# Side-chain swaps in a minibinder against a PqqD family protein

The starting design is a 72-residue minibinder modelled against a PqqD family protein from the Terrabacteria group.

Target sequence: MKISKEFMLREIAGEYIVVPTGQAVFRFMGLITVNEVGAFLWETLQNQACTEQQLTNLVCEMYQVEEKVARQDVEEFVKALKEREILE

Starting binder: GEVVVLKSIPKEEFASMSEEEREKFLKEVVQSEDFKEARRRYKSKEPFIVIQISEKEKIDENMLVFAVSLPN

Predicted complex (target, then binder):
């Protein structure tokens, strides 16, 4: 799975906001915010295709968090993206 | 939870904004009191990875709506 380039991540006033560009402006109907770890995953998925297991492993390696915690949160992150047609 | 509209703008107007104009607009969204309240309420059980997508289904299809969900 990979995030469309029609969505760009910005840090604005200490908040991580996803900004629609191109045709996504005409499809996107809400506010997307992420925290720092979510921003890391966003940029990862925007630059390369990953599976949920690969994302979980990467979070564990980068943030020294237990796999159970990372897996649960990655599943929620991916579910949110799939529900809104953000993934390619 | 309650969904509160922070700002809205015609989609065509948002699409035509310069990068600077867009960042100024979004800055107003994240500095609004309702956004700050949502951030305060969300802290009670924040997961390690957060993505929040807030939408309002009955909005005019020509409007881009920036909304936030207030947790109960």
């Amino acid at each position: 799975m990979k995030i469309s380039k029609e969505f760009m991540l910005r840090e604005i006033a200490g908040e991580y906001i996803v900004v629609p560009t191109g045709q996504a402006v005409f499809r996107f109907m809400g506010l997307i915010t992420v925290n720092e770890v979510g921003a890391f995953l966003w940029e990862t998925l925007q630059n390369q295709a990953c599976t949920e297991q690969q994302l979980t492993n990467l979070v564990c390696e980068m943030y020294q968090v237990e796999e159970k915690v990372a897996r649960q949160d990655v599943e929620e992150f991916v579910k949110a993206l799939k529900e809104r047609e953000i993934l390619e | 939870g309650e969904v509160v509209v922070l700002k809205s703008i015609p989609k065509e107007e948002f699409a035509s904004m310069s990068e600077e104009e867009r960042e100024k607009f979004l800055k107003e969204v994240v500095q609004s009191e309702d956004f700050k309240e949502a951030r305060r309420r969300y802290k009670s059980k924040e997961p390690f990875i957060v993505i929040q997508i807030s939408e309002k289904e009955k909005i005019d299809e020509n409007m881009l709506v920036f909304a936030v969900s207030l947790p109960n």

Every structure and outcome described here comes from computation, not from a laboratory measurement.

The binder sits across two adjoining surfaces. Its three helices lay Phe14, Leu26, Val30 and Phe35 against target strands bearing Ile12, Ile17, Val19 and Leu31, with salt bridges to target Arg10 and Glu15. A binder loop then sets Phe48 and Ile49 among the target's helices, and the binder's second strand pairs with the backbone of target Leu31 and Thr33. Each variant is made from the incumbent, the best design so far, and is compared with it.

1. Glu46Arg, in the binder loop after helix 3, leaves predicted affinity about the same. The glutamate only grazes target Asn35, and the arginine only grazes target Glu76. Neither is much engaged, which may be why reversing the charge matters so little. The starting design remains the incumbent.

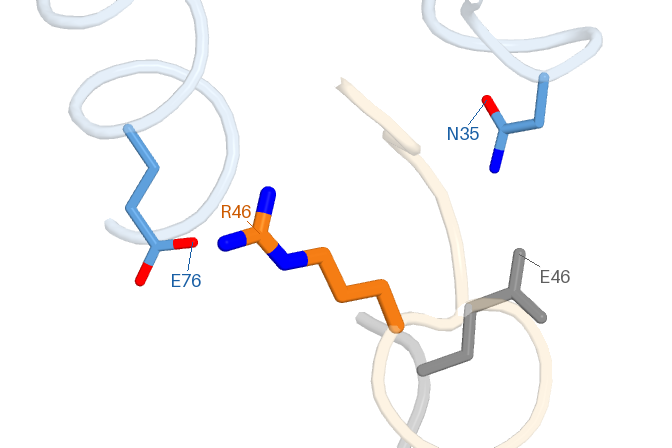
Glu46Arg near target Asn35 and Glu76, with the old side chain in gray, the new one in orange and target residues in blue. Dashes in these pictures mark polar contacts in a single prediction; a bond that most other predictions lack is treated as absent in the text.

2. Ile49Leu in the same loop and Gln52Leu in strand 2 are together predicted to be harmless, but bring no gain and are not kept. Ile49 fills a hydrophobic pocket that includes target Val37, Leu41 and Phe77, whereas Leu49 merely brushes target Asn35. Position 52 loses its backbone hydrogen bond to target Thr33. Binder Val50 now meets target Phe77 and may partly compensate, but the contacts do not fully explain this tolerance.

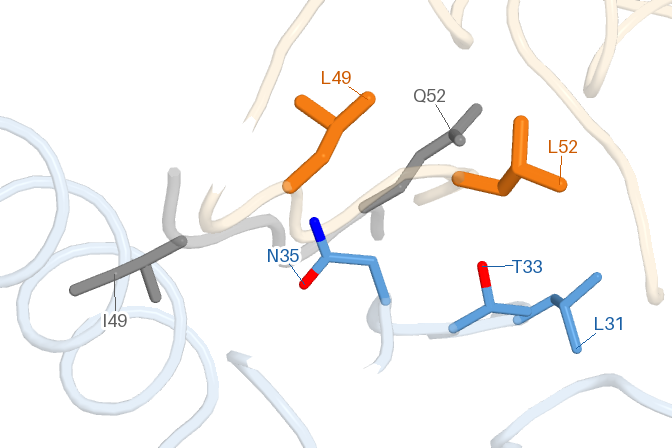
Ile49Leu and Gln52Leu with target Leu31, Thr33 and Asn35, the old binder superimposed on the new pose.

3. Arg22Leu, in helix 2, is computed to be neutral. Both side chains lie at the fringe of the interface near target Val19, so the leucine probably finds little surface to bury. Elsewhere, binder Glu23 loses its salt bridge to target Arg10, while binder Glu12 reaches target Phe26. The incumbent stands.

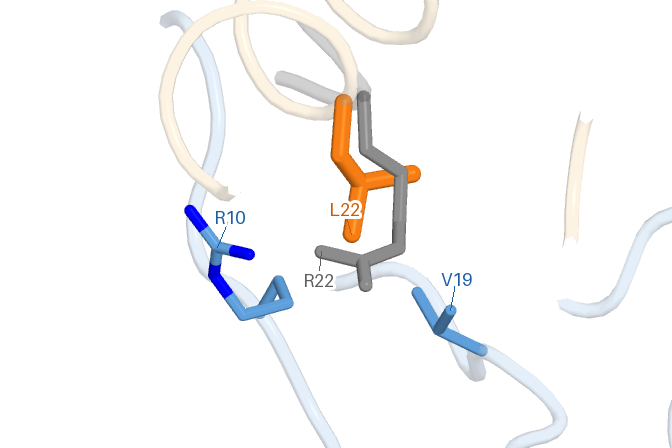
Arg22Leu beside target Arg10 and Val19.

4. Leu6Gln in strand 1, combined with Phe14Ile in helix 1, gives a poorer predicted binder. In the incumbent, Phe14 rests on target Val19 and Val25, and Leu6 scarcely reaches target Leu31. The variant cannot be placed reliably on the target. Losing the ring could loosen the interface, or the polar glutamine could disturb the binder's fold; the pair does not separate these possibilities.

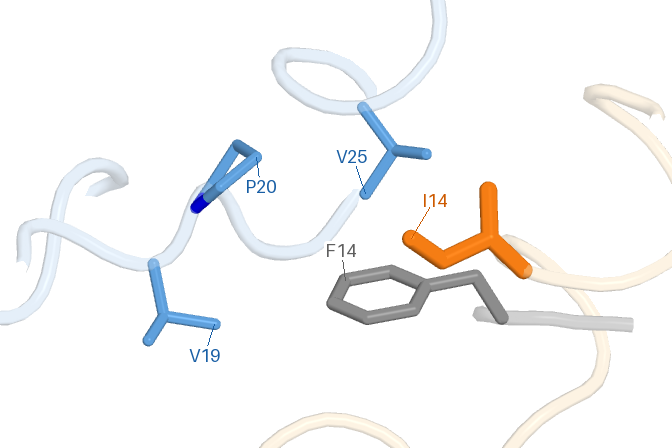
Phe14Ile with target Val19, Pro20 and Val25.

5. With Phe35Trp in helix 3 and Leu64Tyr in strand 3, predicted affinity holds steady. Tryptophan keeps the phenylalanine's contacts with target Glu15, Leu31 and Thr33 and adds Ile17. Tyr64, replacing a marginal leucine, lies against target Pro20, Val25 and Phe28 and hydrogen-bonds to the Gly30 backbone. Binder Lys11 loses its hydrogen bond to target Phe26. Both sites evidently have room for a large ring, but the added contact brings no net benefit, and neither swap is kept.

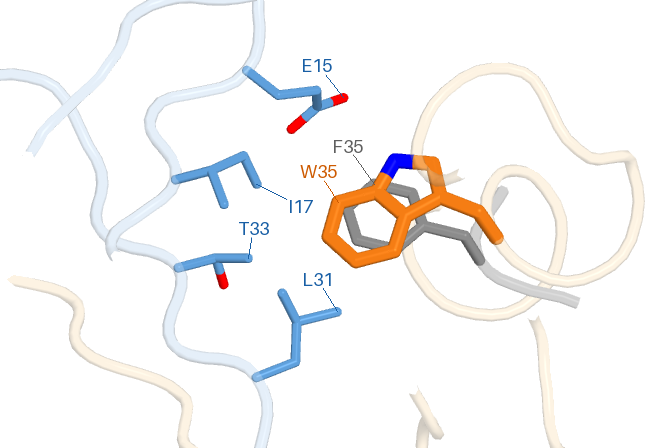
Phe35Trp among target Glu15, Ile17, Leu31 and Thr33.

6. Phe35Asp and Arg39Leu, both in helix 3, make predicted affinity fall sharply. The swaps remove the ring covering target Leu31 and Thr33 and the salt bridge to target Glu15, and no dependable binding arrangement emerges. A likely problem is that an acid arrives beside Glu15 just as a balancing positive charge leaves, although neither swap can be blamed alone.

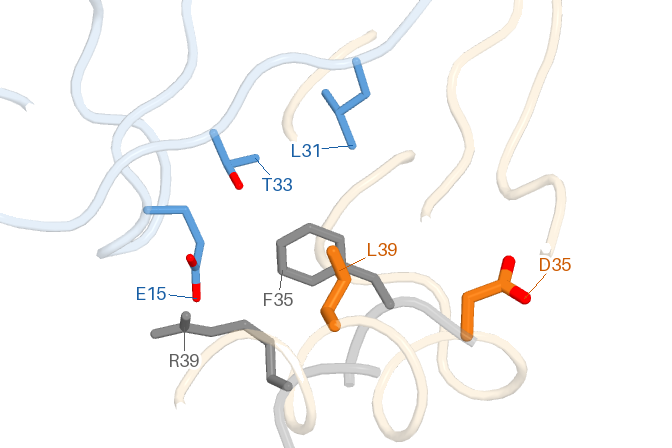
Phe35Asp and Arg39Leu with target Glu15, Leu31 and Thr33, the variant superimposed on the earlier design's pose.

7. Val50Phe, just before strand 2, yields a better predicted binder. Valine contacts target Asn35 alone. Phenylalanine preserves the backbone hydrogen bonds to that residue and extends over target Thr33 and Val34, so the broader side chain plausibly reinforces the strand pairing. Binder helix 2 also gains contacts with target Met8, Ile12 and Ile17. This variant becomes the incumbent.

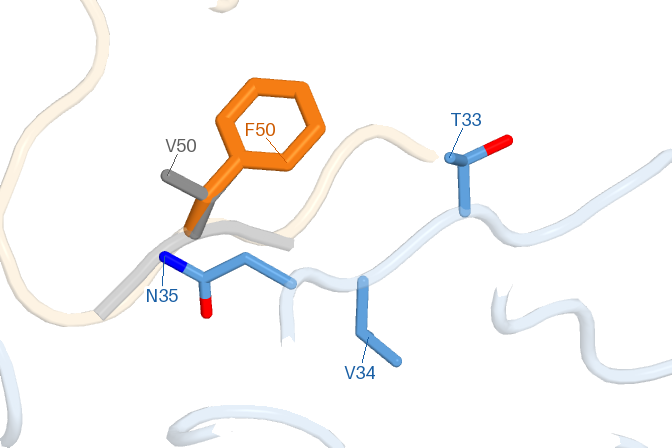
Val50Phe alongside target Thr33, Val34 and Asn35.

8. Phe48Asn, in the same loop, is predicted to be harmful. The backbone hydrogen bonds to target Asn35 and Asp73 survive, but the ring's contacts with target Val37, Val59, Tyr63 and Val65 disappear. A small polar amide appears to be a poor match for this hydrophobic patch, even with the backbone still anchored.

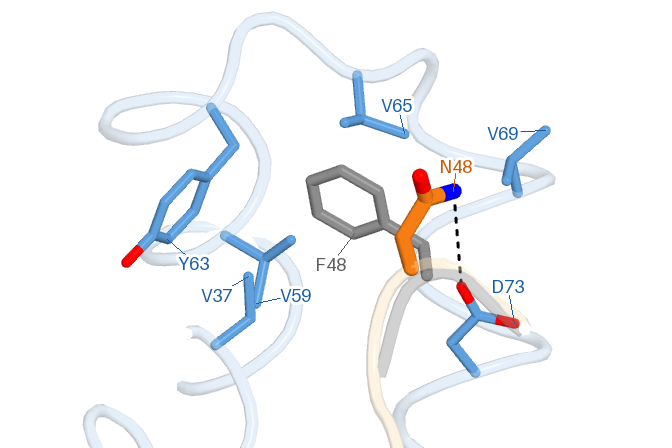
Phe48Asn with target Val37, Val59, Tyr63, Val65, Val69 and Asp73.

9. Predicted affinity falls when Phe35Met in helix 3 is paired with Ala67Leu in strand 3. Phe35 spans target Glu15, Ile17 and Leu31 in the incumbent, but methionine retains only Leu31. Position 67 hardly reaches the target with either side chain. A flexible chain may cover this surface less well than a flat ring, though an effect of Leu67 within the binder cannot be excluded.

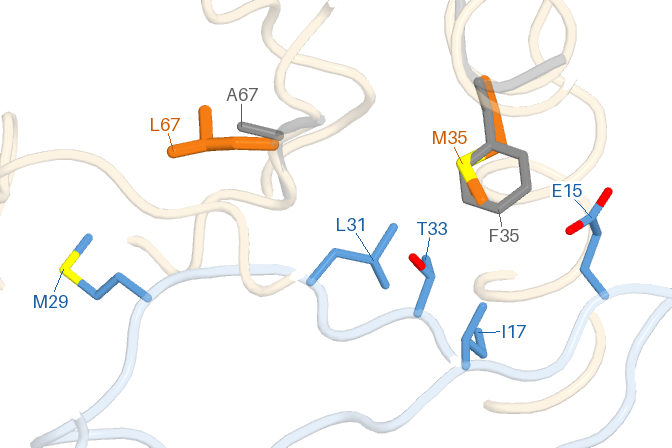
Phe35Met and Ala67Leu near target Glu15, Ile17, Met29, Leu31 and Thr33.

10. Arg39Pro in helix 3 and Lys58Glu in the loop after strand 2 are computed to be unfavorable together. Proline gives up the arginine's salt bridge to target Glu15 and its contact with target Thr33, and binder Lys43 also loses its bridge to Glu15. Position 58 has no persistent target contact before or after. Lost charge pairing and a helix distorted by proline are plausible causes, but the swaps are not tested separately.

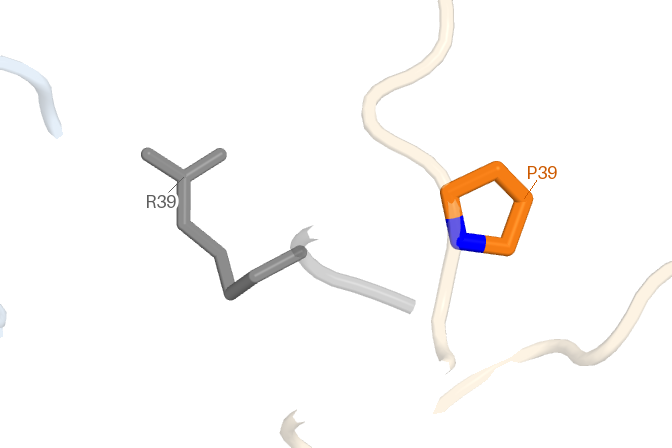
Arg39Pro with the old binder superimposed on the new pose and no target residue near enough to draw.

11. Ile49Pro, in the loop before strand 2, makes a poorer predicted binder. Isoleucine occupies the pocket around target Leu41 and Phe77 and bonds through its backbone to target Asp73; proline makes only a backbone hydrogen bond to target Asn35. Leu49 also leaves the pocket in variant 2, without penalty, so the vacancy alone is an incomplete explanation. Proline's rigid backbone may prevent the loop from settling into an equally good alternative.

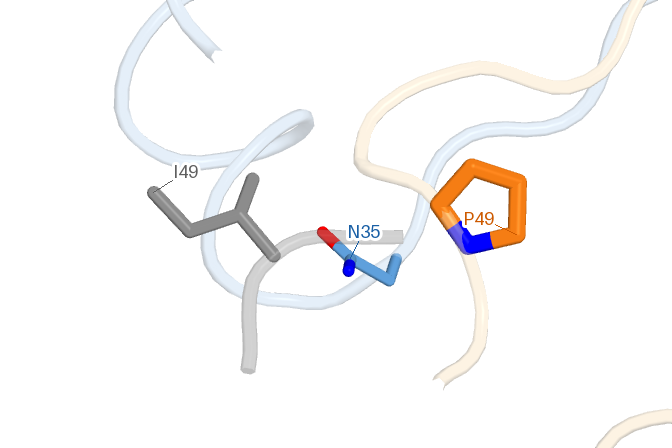
Ile49Pro near target Asn35, with the old binder superimposed on the new pose.

12. With Phe50Glu, at the next loop position, predicted affinity falls. Glutamate maintains the hydrogen bonds and contact with target Asn35 but no longer covers target Thr33 and Val34. Together with the valine comparison, this suggests that the ring contributes something beyond the backbone bonds common to all three residues. Phe50 stays.

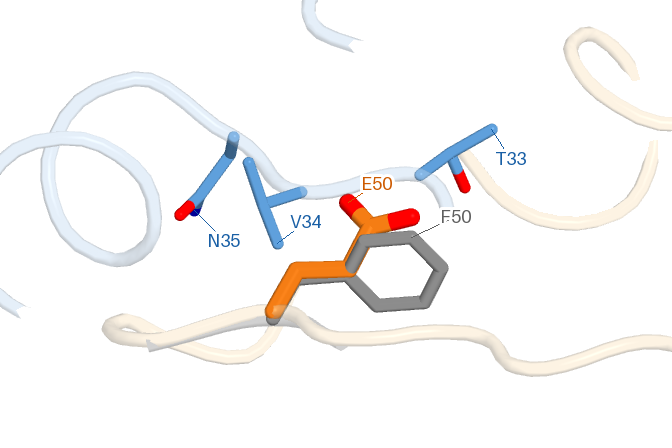
Phe50Glu alongside target Thr33, Val34 and Asn35.

13. Ile49Val is predicted to be harmless, ranking about level with the incumbent. Shorter by one carbon, valine loses touch with target Val74 but retains target Val37, Leu41, Val59 and Phe77, along with the backbone bond to Asp73. The pocket seems to accept a smaller branched side chain. With nothing gained, Ile49 is retained.

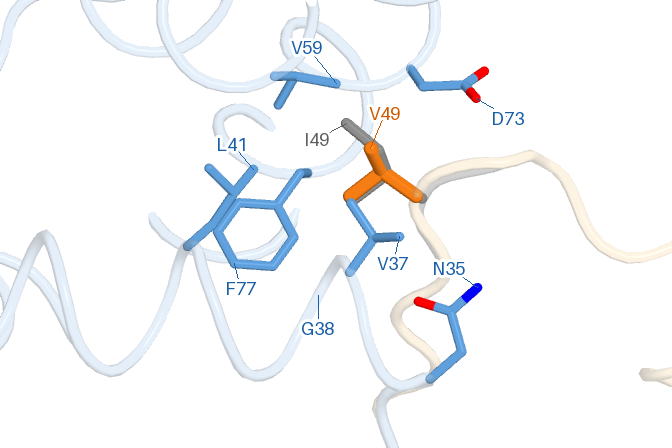
Ile49Val among target residues including Val37, Leu41, Val59, Asp73 and Phe77.

14. Leu26Lys, in helix 2, is computed to be strongly unfavorable. Leucine nestles against target Ile12, Ile17 and Val19, whereas the lysine variant has no trustworthy placement on the target. Burying a charge on such a nonpolar surface would strip away its water without supplying a partner, which probably accounts for the large loss.

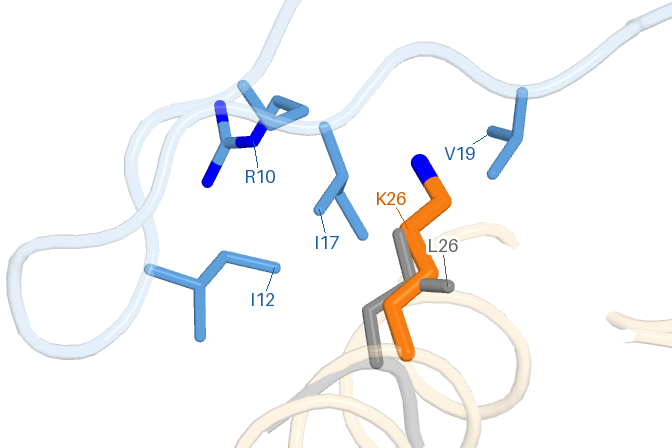
Leu26Lys with target Arg10, Ile12, Ile17 and Val19.

15. Ser54Tyr, at the end of strand 2, leaves predicted affinity essentially unchanged. Both residues form the same backbone hydrogen bond with target Leu31, and the ring adds no packing of its own. This position appears to act through its main chain, leaving latitude in side-chain size. The swap is not carried forward.

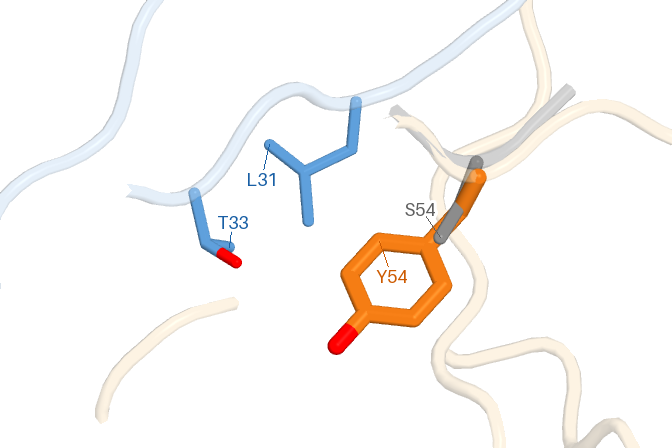
Ser54Tyr beside target Leu31 and Thr33.

16. With Lys11Arg in helix 1 and Ile59Val in the loop after strand 2, predicted affinity rises. Arginine keeps the lysine's contacts with target Val25 and Phe26 and adds a hydrogen bond to the Val25 backbone. Binder position 59 makes no lasting target contact in either form. Arginine's guanidinium group is well suited to backbone carbonyls and may explain the gain, but the result belongs to the pair. Both swaps enter the incumbent.

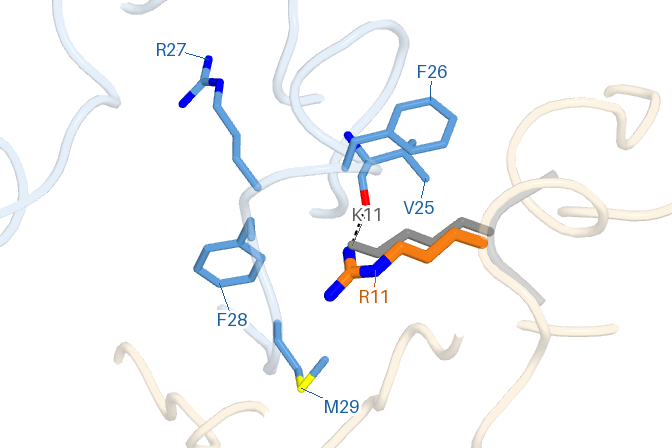
Lys11Arg with target Val25, Phe26, Arg27, Phe28 and Met29.

17. Phe35Arg, in helix 3, produces a far poorer predicted binder. Arginine forms a salt bridge with target Glu15 and touches Thr33, but abandons the ring's contacts with target Ile17 and Leu31. This single swap suggests that hydrophobic cover matters more here than another charge pair. That reading also fits the paired variants, in which tryptophan is tolerated while aspartate and methionine accompany losses.

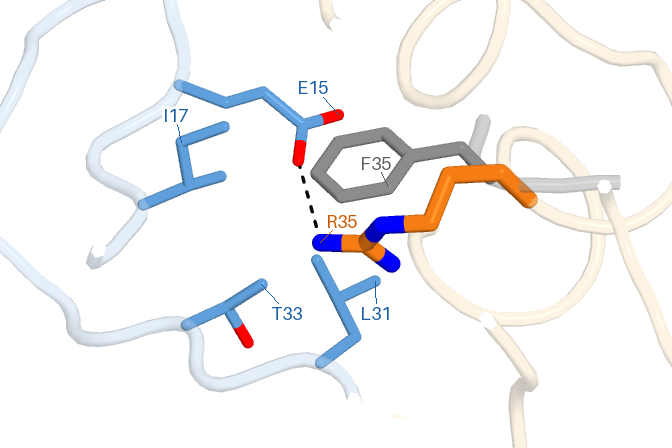
Phe35Arg among target Glu15, Ile17, Leu31 and Thr33.

18. Glu55Phe, just after strand 2, is predicted to be helpful. Glutamate forms a salt bridge with target Arg84; phenylalanine gives up that bridge but stays against Arg84 and also contacts target Met29. An exposed salt bridge is often worth little, and a ring lying against methionine and arginine may offer more. Binder Phe14 and Ile51 also gain contacts with target Val19 and Ala80, respectively. The variant becomes the incumbent.

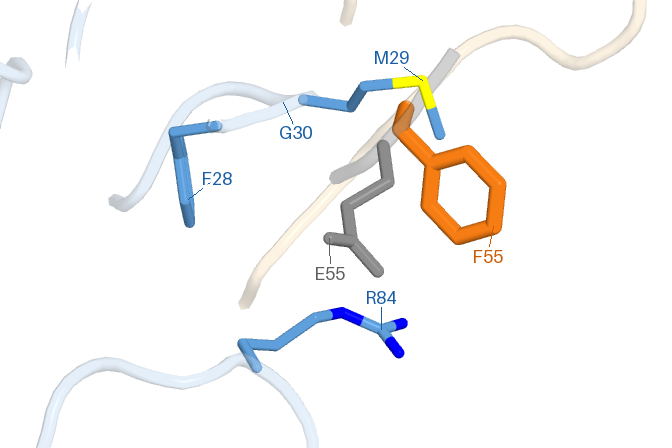
Glu55Phe with target Phe28, Met29, Gly30 and Arg84.

The best design overall carries Lys11Arg, Val50Phe, Glu55Phe and Ile59Val. It is a far better predicted binder than the start, and its interface is modelled with confidence.

Final binder: GEVVVLKSIPREEFASMSEEEREKFLKEVVQSEDFKEARRRYKSKEPFIFIQISFKEKVDENMLVFAVSLPN

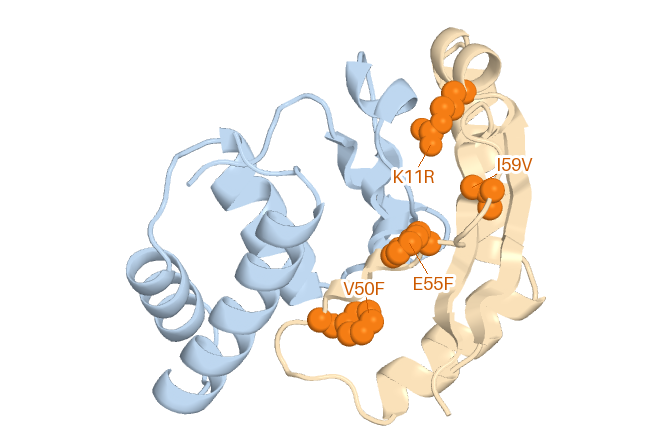
The whole final complex, with the target in pale blue, the binder in pale orange and side chains that differ from the start as orange spheres.

Against this target, the predictions favor hydrophobic cover on both surfaces. On the target's strands, they favor a nonpolar residue such as leucine at binder position 26 and an aromatic ring at 35, and less certainly at 14. In the binder loop, they favor Phe48 against the patch around target Tyr63 and Phe50 over target Thr33 to Asn35. Either isoleucine or valine at binder position 49 fills the neighboring pocket, while position 54 pairs through its backbone and accepts serine or tyrosine.

Around this core, the predictions favor phenylalanine at binder position 55, against target Met29 and Arg84. On the evidence of paired swaps, they also favor arginine at 39, facing target Glu15, and at 11, facing the backbone of target Val25. The choices to avoid are charge at binder positions 26, 35 and 50, a small polar side chain at 48, and proline at 49 or, probably, within helix 3.